Student: The target is an SprA-related family protein from Spirochaetales, possibly just one domain: MGISIGSVGRVEPLEALERVRRVEYRLQDGQKNSEIHSFSEHLHASVAPSDELIAANVEVKAHERAHMAALGAYAAGPINYNYITLPDGSKYAVGGSIKVDLTPVPGDPEATIRKARAIINAAGAVSSPSPADMRVAAQAYQMEMQAQRELEASREKDEGEADGSARSLKGGVLV

The starting design is a 69-residue minibinder: ERRILYYLLRYLERLIAQINYILDNANNDDNDGEYEYYYVSPKVRSILRPQLKALEAAMEILRKMLRSQ

Predicted starting complex, target first:
């Protein structure tokens, strides 16, 4: 038995307002009608569509789509939008997110470096990166640096065989 | 009638909570092993704050209507 009560009793605010207006009309009480009218005006002003909300919807979608396009094959999931739903049922995205997979590629530091750089580049693929975007880029940078150290250690092991001889400093012989 | 007003009050409380969540989440730093690109439009903040104040005013009017009965 799961919890499914969160949506119980949901009524569109416009429908609820119309019910209140029908009560106002029936009562014909000047003071009460004035209060209901004032309530209605505040509610409509607070939840009416605006050019700014419409513009924000476009901006949010463009922002997240730019991240997604730059991620390309490294995308780890979809864009998740945070919507505001107006009383008429219309939805406007006011925020968005994209989960980022910051797991190194096991045993392959070169692939890890490529992945990390793609994530860093995607974080900057927007005109105004958010603080969260910058934190993702910083973590990807740490992942890149660790992978570069692993790659360098692998190359030093090969040189370590040659470096175990002081001959290479004396004779100029490559080892 | 009173039940409708009470229902509207509960609805407004939930809507105000949703708006506060959006406004707060825009500044939240979640590093609990989960990283994401995350964005909330700065214009939406400037829109939502006045709307939040208007909703709070409407809620006070509604509470007054419920008390006067």
């Amino acid at each position: 038995m799961g919890i499914s009560i969160g949506s119980v009793g949901r009524v569109e605010p416009l429908e609820a307002l119309e019910r209140v207006r029908r009560v106002e009309y029936r009562l014909q009480d000047g003071q009460k009608n004035s209060e209901i009218h004032s309530f209605s005006e505040h509610l409509h002003a607070s939840v009416a569509p605006s050019d700014e909300l419409i513009a924000a919807n476009v901006e949010v979608k463009a922002h997240e789509r730019a991240h997604m396009a730059a991620l390309g094959a490294y995308a780890a999931g979809p864009i998740n939008y945070n919507y505001i739903t107006l009383p008429d049922g219309s939805k406007y995205a006011v925020g968005g997110s994209i989960k980022v997979d910051l797991t190194p590629v096991p045993g392959d530091p070169e692939a890890t470096i490529r992945k990390a750089r793609a994530i860093i580049n995607a974080a900057g693929a927007v005109s105004s990166p958010s603080p969260a975007d910058m934190r993702v880029a910083a973590q990807a940078y740490q992942m890149e640096m660790q992978a570069q150290r692993e790659l360098e250690a692998s190359r030093e092991k090969d040189e370590g065989e040659a470096d175990g001889s002081a001959r290479s400093l004396k004779g100029g012989v490559l080892v | 009638e009173r039940r409708i007003l009470y229902y509207l009050l509960r609805y407004l409380e939930r809507l105000i909570a949703q708006i506060n969540y959006i406004l707060d989440n825009a500044n939240n730093d979640d590093n609990d092993g989960e990283y994401e690109y995350y964005y909330v439009s700065p214009k939406v903040r400037s829109i939502l704050r006045p709307q939040l104040k208007a909703l709070e005013a409407a809620m006070e009017i509604l509470r007054k209507m419920l008390r006067s009965q």

Where do they meet?

Tutor: The binder's two helices rest against target residues including Val20, Phe39 and Ser46. Between those helices, a short binder strand pairs with the target backbone at Gly96 and Ile98. All structures and changes in binding here are computed, not measured.

Student: With the start as our reference, what does L62I do?

Tutor: It makes no real difference to the prediction. Leucine and isoleucine both reach the target's Phe39, so either branching pattern seems acceptable. The reference stays.

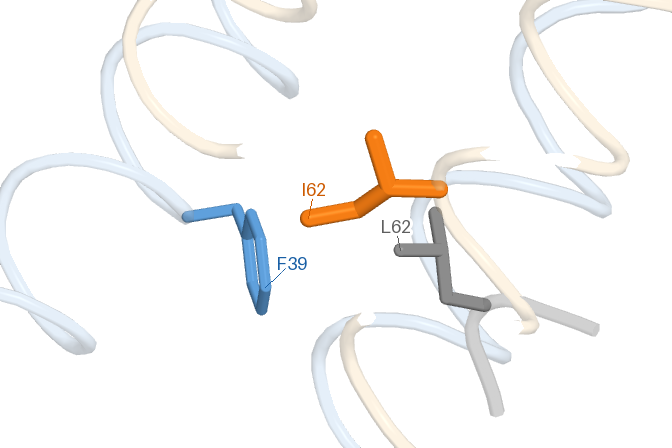
L62I beside target Phe39, with the old side chain gray, the new one orange and the target blue. These views use one predicted model apiece and draw its polar contacts as dashes; the discussion ignores those that don't recur across predictions.

Student: And L8D?

Tutor: That mutant is far more likely to bind, by the model, and becomes the reference. Binder Leu8 touched target Ala16, Val20 and Phe39. The binder now shifts, and its Asp8 hydrogen-bonds to target Ser40 and His44 while touching Leu43. A carboxylate suits those polar partners and probably anchors the new placement.

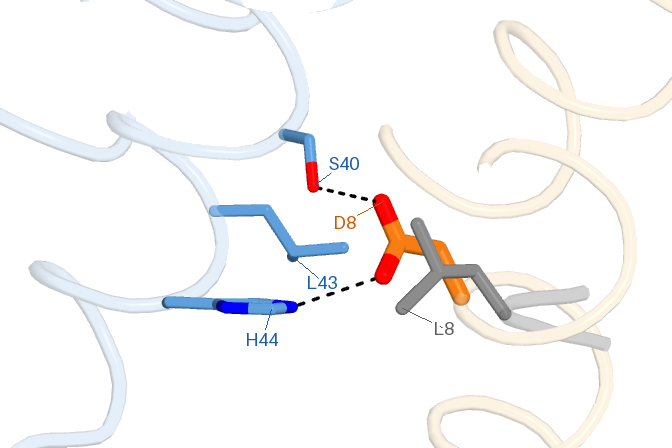
L8D with target Ser40, Leu43 and His44, the old binder overlaid on the new pose.

Student: What about E1M?

Tutor: It comes out level and is not kept. Methionine settles against target Asn33 and Ile36, which glutamate only grazed, but binder Ile4 loses target His37.

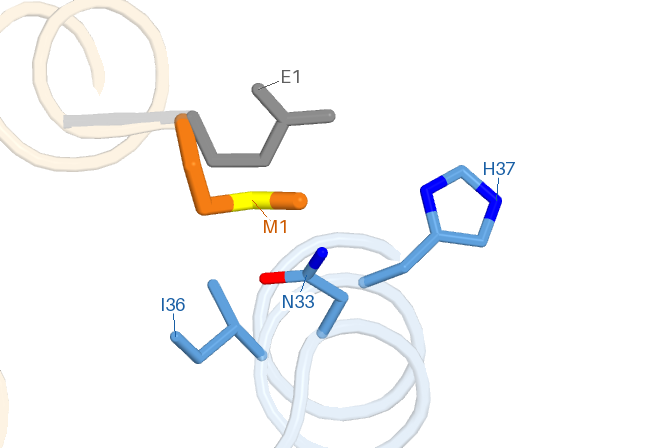
E1M near target Asn33, Ile36 and His37.

Student: How does I4Q/S41Y/A54V fare?

Tutor: It falls behind in the prediction. Binder Gln4 trades contact with target Ile36 and His37 for a hydrogen bond to Ser40, and binder Val54 reaches more of the target. However, binder Ser41 hydrogen-bonded to target Glu59 and the Val94 backbone, whereas tyrosine finds no lasting partner. Bulk may disturb this loop, though the substitutions cannot be separated.

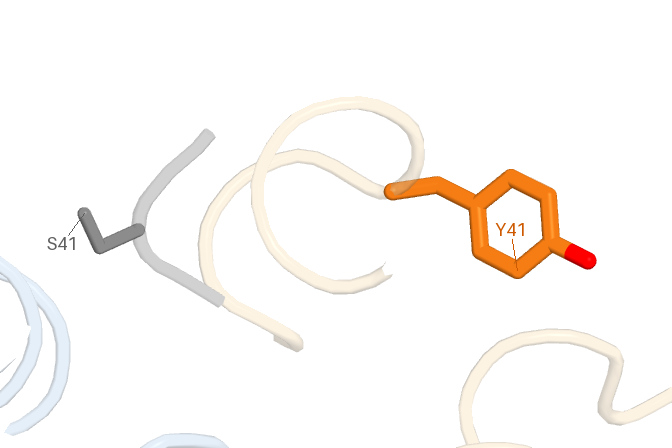
S41Y, the old binder overlaid on the new pose, with no target residue near enough to draw.

Student: And E1M/Y37L/Y39A/I61T?

Tutor: That set is predicted to destabilize the complex. The binder strand stays paired, but its Leu37 lacks tyrosine's hydrogen bond to the target's Ile119 backbone, and its Ala39 gives up target Glu59 and Val60. These losses plausibly outweigh the binder's new Met1 contacts and its Thr61 hydrogen bond to target Glu24.

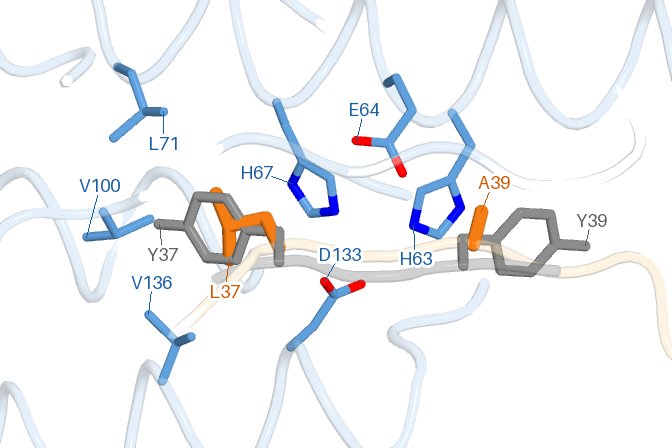
Y37L/Y39A among target His63, Glu64, His67, Leu71, Val100, Asp133 and Val136.

Student: What happens with V40L/A57W/M65I?

Tutor: Predicted binding is about the same, so the reference holds. Binder Leu40 gains target Val94, and the tryptophan lies against target Leu17 and Arg21. Meanwhile, binder position 65 lets go of target Phe39 and Gln31, and binder Lys64 loses its salt bridge to target Glu24. Gains and losses may cancel.

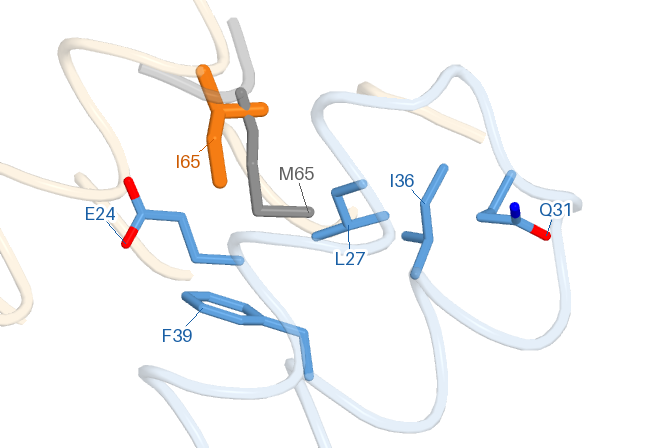
M65I with target Glu24, Leu27, Gln31, Ile36 and Phe39.

Student: What about Y35I/L55F/A58M/L62I?

Tutor: It comes out ahead in the prediction, and all four substitutions carry forward. Binder Phe55 rests on target Val47, which leucine hardly reached, and binder Met58 adds target Phe39 to alanine's contact with Val20. Binder Ile35 loses a hydrogen bond to target Gln139 but keeps its backbone pairing, and binder Ile62 retains target Phe39. Fuller hydrophobic packing by the second helix is a likely reason, though no substitution earns the credit alone.

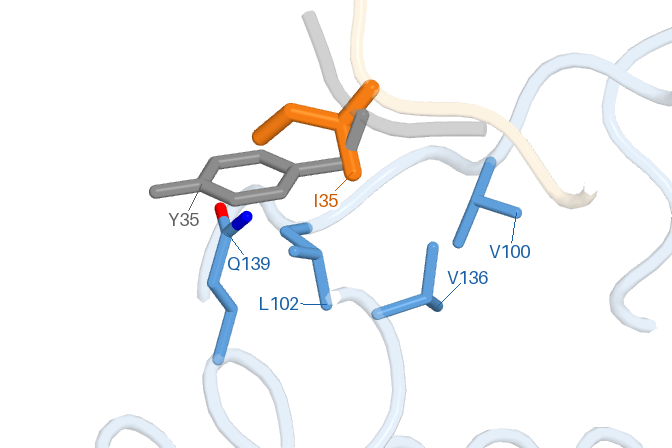
Y35I beside target Val100, Leu102, Val136 and Gln139.

Student: And L15M?

Tutor: By the model, this mutant is less likely to bind. Leucine sat against target Ile84, which methionine only brushes. Binder Tyr7 and Tyr11 also lose hydrogen bonds to the target backbone at Pro87 and Thr85, suggesting that leucine's shape helps seat the first helix.

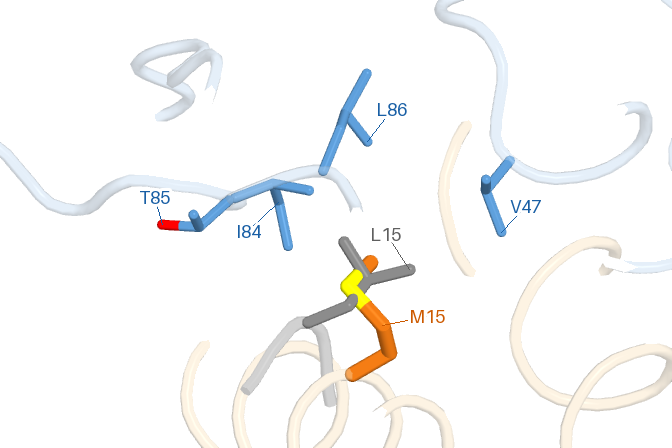
L15M among target Val47, Ile84, Thr85 and Leu86.

Student: How does R14H/I19L/E36K/Y39S compare?

Tutor: It trails the reference in the prediction. Binder position 14 had little contact to lose, its Leu19 gains target Val94, and its Lys36 keeps target Ser97. Binder Ser39 makes new hydrogen bonds to target Glu64 and Gly96 but loses Glu59. Those bonds may not replace tyrosine's ring and reach, although the other substitutions could contribute.

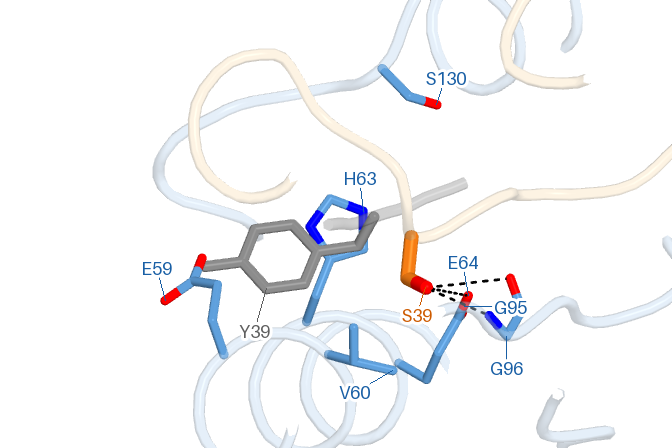
Y39S with target Glu59, Val60, His63, Glu64 and Gly96.

Student: What does I4F/I22W/S68T do?

Tutor: The modelled complex is less stable. Binder Phe4 keeps target His37, and binder Thr68 has no consistent contact. Binder Trp22 gains a hydrogen bond to the target's Tyr83 backbone but loses Ile84, and binder Tyr7 and Tyr11 lose their bonds to the target backbone. Perhaps the larger rings unsettle this helix.

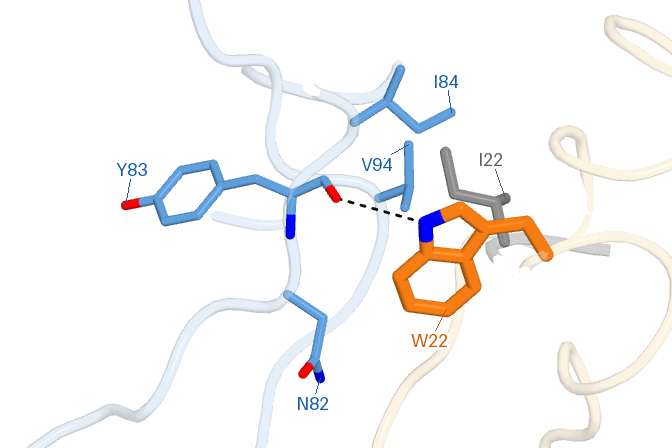
I22W with target Asn82, Tyr83, Ile84 and Val94, the old binder overlaid on the new pose.

Student: And E36I/S41L/S68T?

Tutor: Binding becomes less likely, by the model. Binder Ile36 loosens the contact with target Ser97, and binder Leu41 loses serine's backbone hydrogen bond to target Val94. Tyrosine lost that bond too, which suggests that position 41 needs a small residue, though neither substitution appears alone.

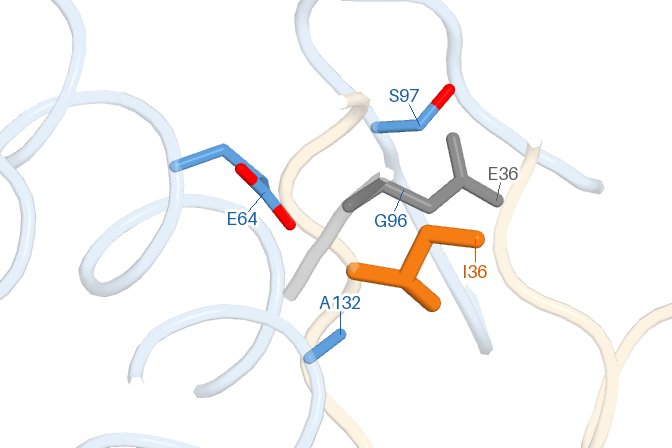
E36I near target Glu64, Gly96, Ser97 and Ala132, the old binder overlaid on the new pose.

Student: What about Y39A by itself?

Tutor: It is predicted to destabilize the complex greatly. The backbone bond to target Gly96 survives, but the hydrogen bond to target Glu59 disappears, along with packing against Glu59, Val60 and His63. This isolates the side chain's importance and makes its removal a likely contributor in the earlier combinations.

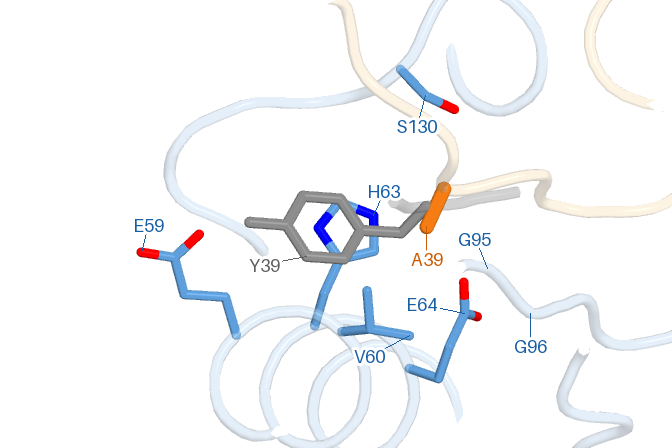
Y39A beside target Glu59, Val60, His63, Glu64 and Gly96.

Student: How does V40A/L48R/F55W fare?

Tutor: It comes out behind in the prediction. Binder position 40 remains peripheral, and binder Trp55 keeps target Val47 while adding Pro13 and a hydrogen bond to Ser46. But binder Arg48 loses leucine's contact with target Ile84, which binder Leu15 and Ile22 also leave. A charge probably suits that hydrophobic cluster poorly.

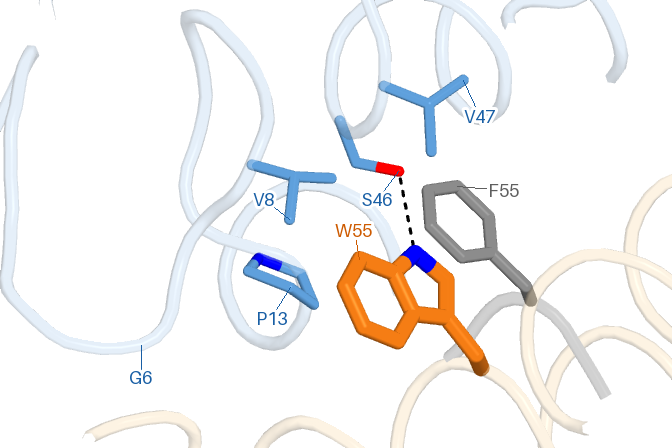
F55W with target Gly6, Val8, Pro13, Ser46 and Val47.

Student: And I22M/K43Y/F55Y?

Tutor: This mutant is predicted to stabilize the complex and becomes the reference. Where binder Lys43 touched only target Glu52, tyrosine also covers Leu53 and Ala56. Binder Met22 keeps target Asn82 and Val94 but drops Ile84, and binder Tyr55 stays on target Val47. The broader contact at position 43 is a plausible, unproven source of the gain.

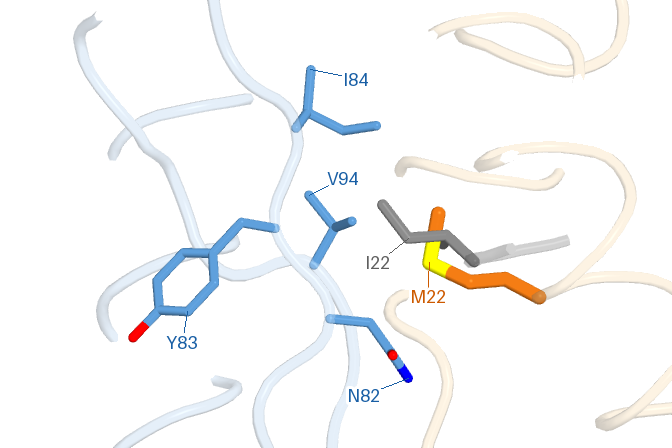
I22M beside target Asn82, Tyr83, Ile84 and Val94.

Student: What happens with E36R/Y39F/Y43K?

Tutor: It lands far behind in the prediction. Binder Phe39 lacks the hydroxyl that bonded to target Glu59; it also loses target His63 and the Gly96 pairing, keeping only Val60. Binder Lys43 makes no steady contact, and binder position 36 stays marginal. Both missing tyrosines may matter, so the hydroxyl alone cannot be blamed.

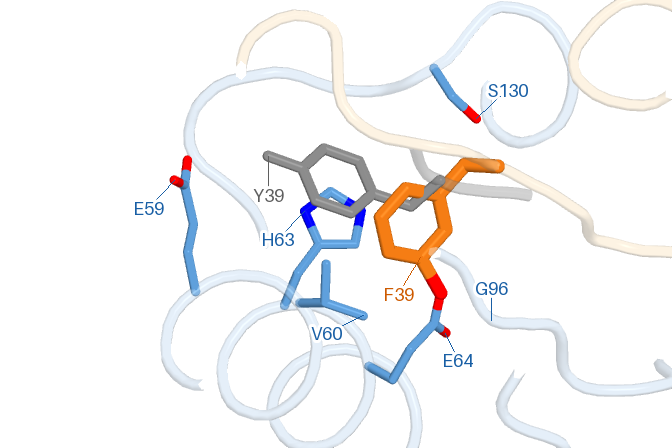
Y39F among target Glu59, Val60, His63, Glu64, Gly96 and Ser130.

Student: What about E1D/Y7T/Y37E/K64D?

Tutor: The model makes it much less likely to bind. Binder Tyr37 filled a largely hydrophobic pocket including target Leu71, Ile98, Val100 and Val136. Glutamate instead forms a salt bridge with target Arg135, and the binder shifts. The other substitutions weaken or remove contacts with target Asn33, Pro87 and Glu24. Emptying the pocket is probably a major cost.

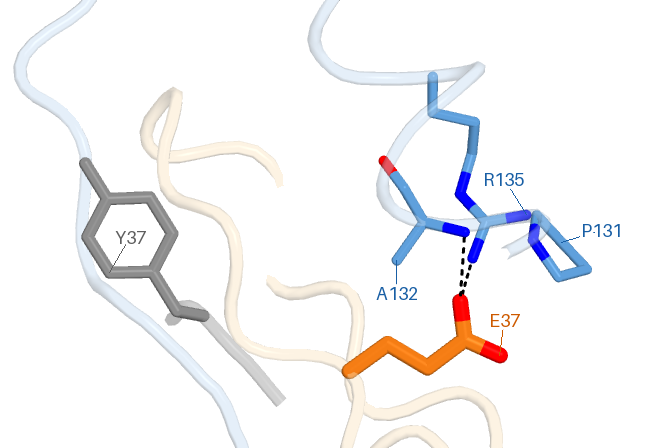
Y37E with target Pro131, Ala132 and Arg135, the old binder overlaid on the new pose.

Student: And E36Q/Y38F/P50A/Q69M?

Tutor: Predicted stability drops sharply. Binder Phe38 keeps its backbone bonds to target Ser130 and Asp133 but loses Ser97, which binder Gln36 picks up. Binder Ala50 and Met69 gain contact with target Pro13 and Ile36, while some first-helix contacts disappear. These modest changes do not explain so large a drop.

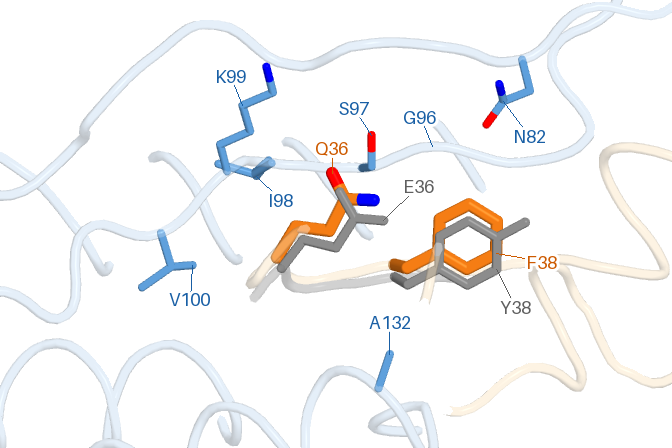
Y38F/E36Q near target Gly96, Ser97, Ile98, Lys99, Val100 and Ala132.

Student: Which design is best overall?

Tutor: The one carrying L8D/I22M/Y35I/K43Y/L55Y/A58M/L62I, which is far ahead of the start in the prediction and has a confidently modelled interface: ERRILYYDLRYLERLIAQINYMLDNANNDDNDGEIEYYYVSPYVRSILRPQLKAYEAMMEIIRKMLRSQ

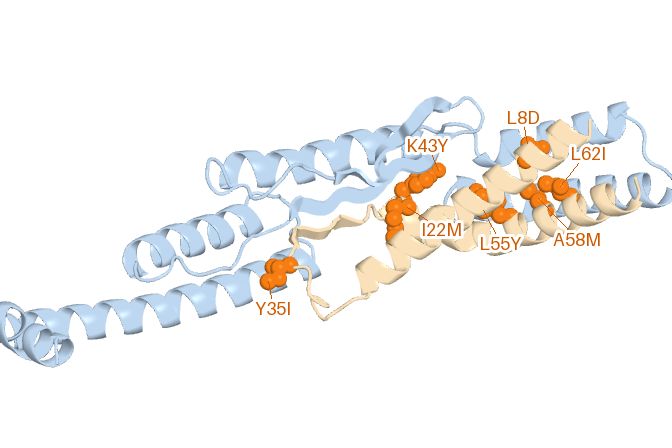
The final complex, with the target pale blue, the binder pale orange and side chains that differ from the start as orange spheres.

Student: So what does this target want from a binder?

Tutor: The predictions favor a paired binder strand carrying two tyrosines: Tyr37 filling the pocket around target Leu71 and Val100, and Tyr39 lying against target His63 while bonding to Glu59. In the binder's first helix, they favor Asp8 facing target Ser40 and His44, and Leu15 against target Ile84. Single substitutions support positions 8, 15 and 39.

Evidence from combinations favors a small Ser41 in the binder's loop and, in its second helix, hydrophobic Leu48 and Met58, Tyr43, and phenylalanine or tyrosine at 55. The predictions argue against shrinking the two key tyrosines, putting charge at 37 or 48, or adding bulk at 41. Extra contacts around the edges offer little predicted benefit when these central ones are lost.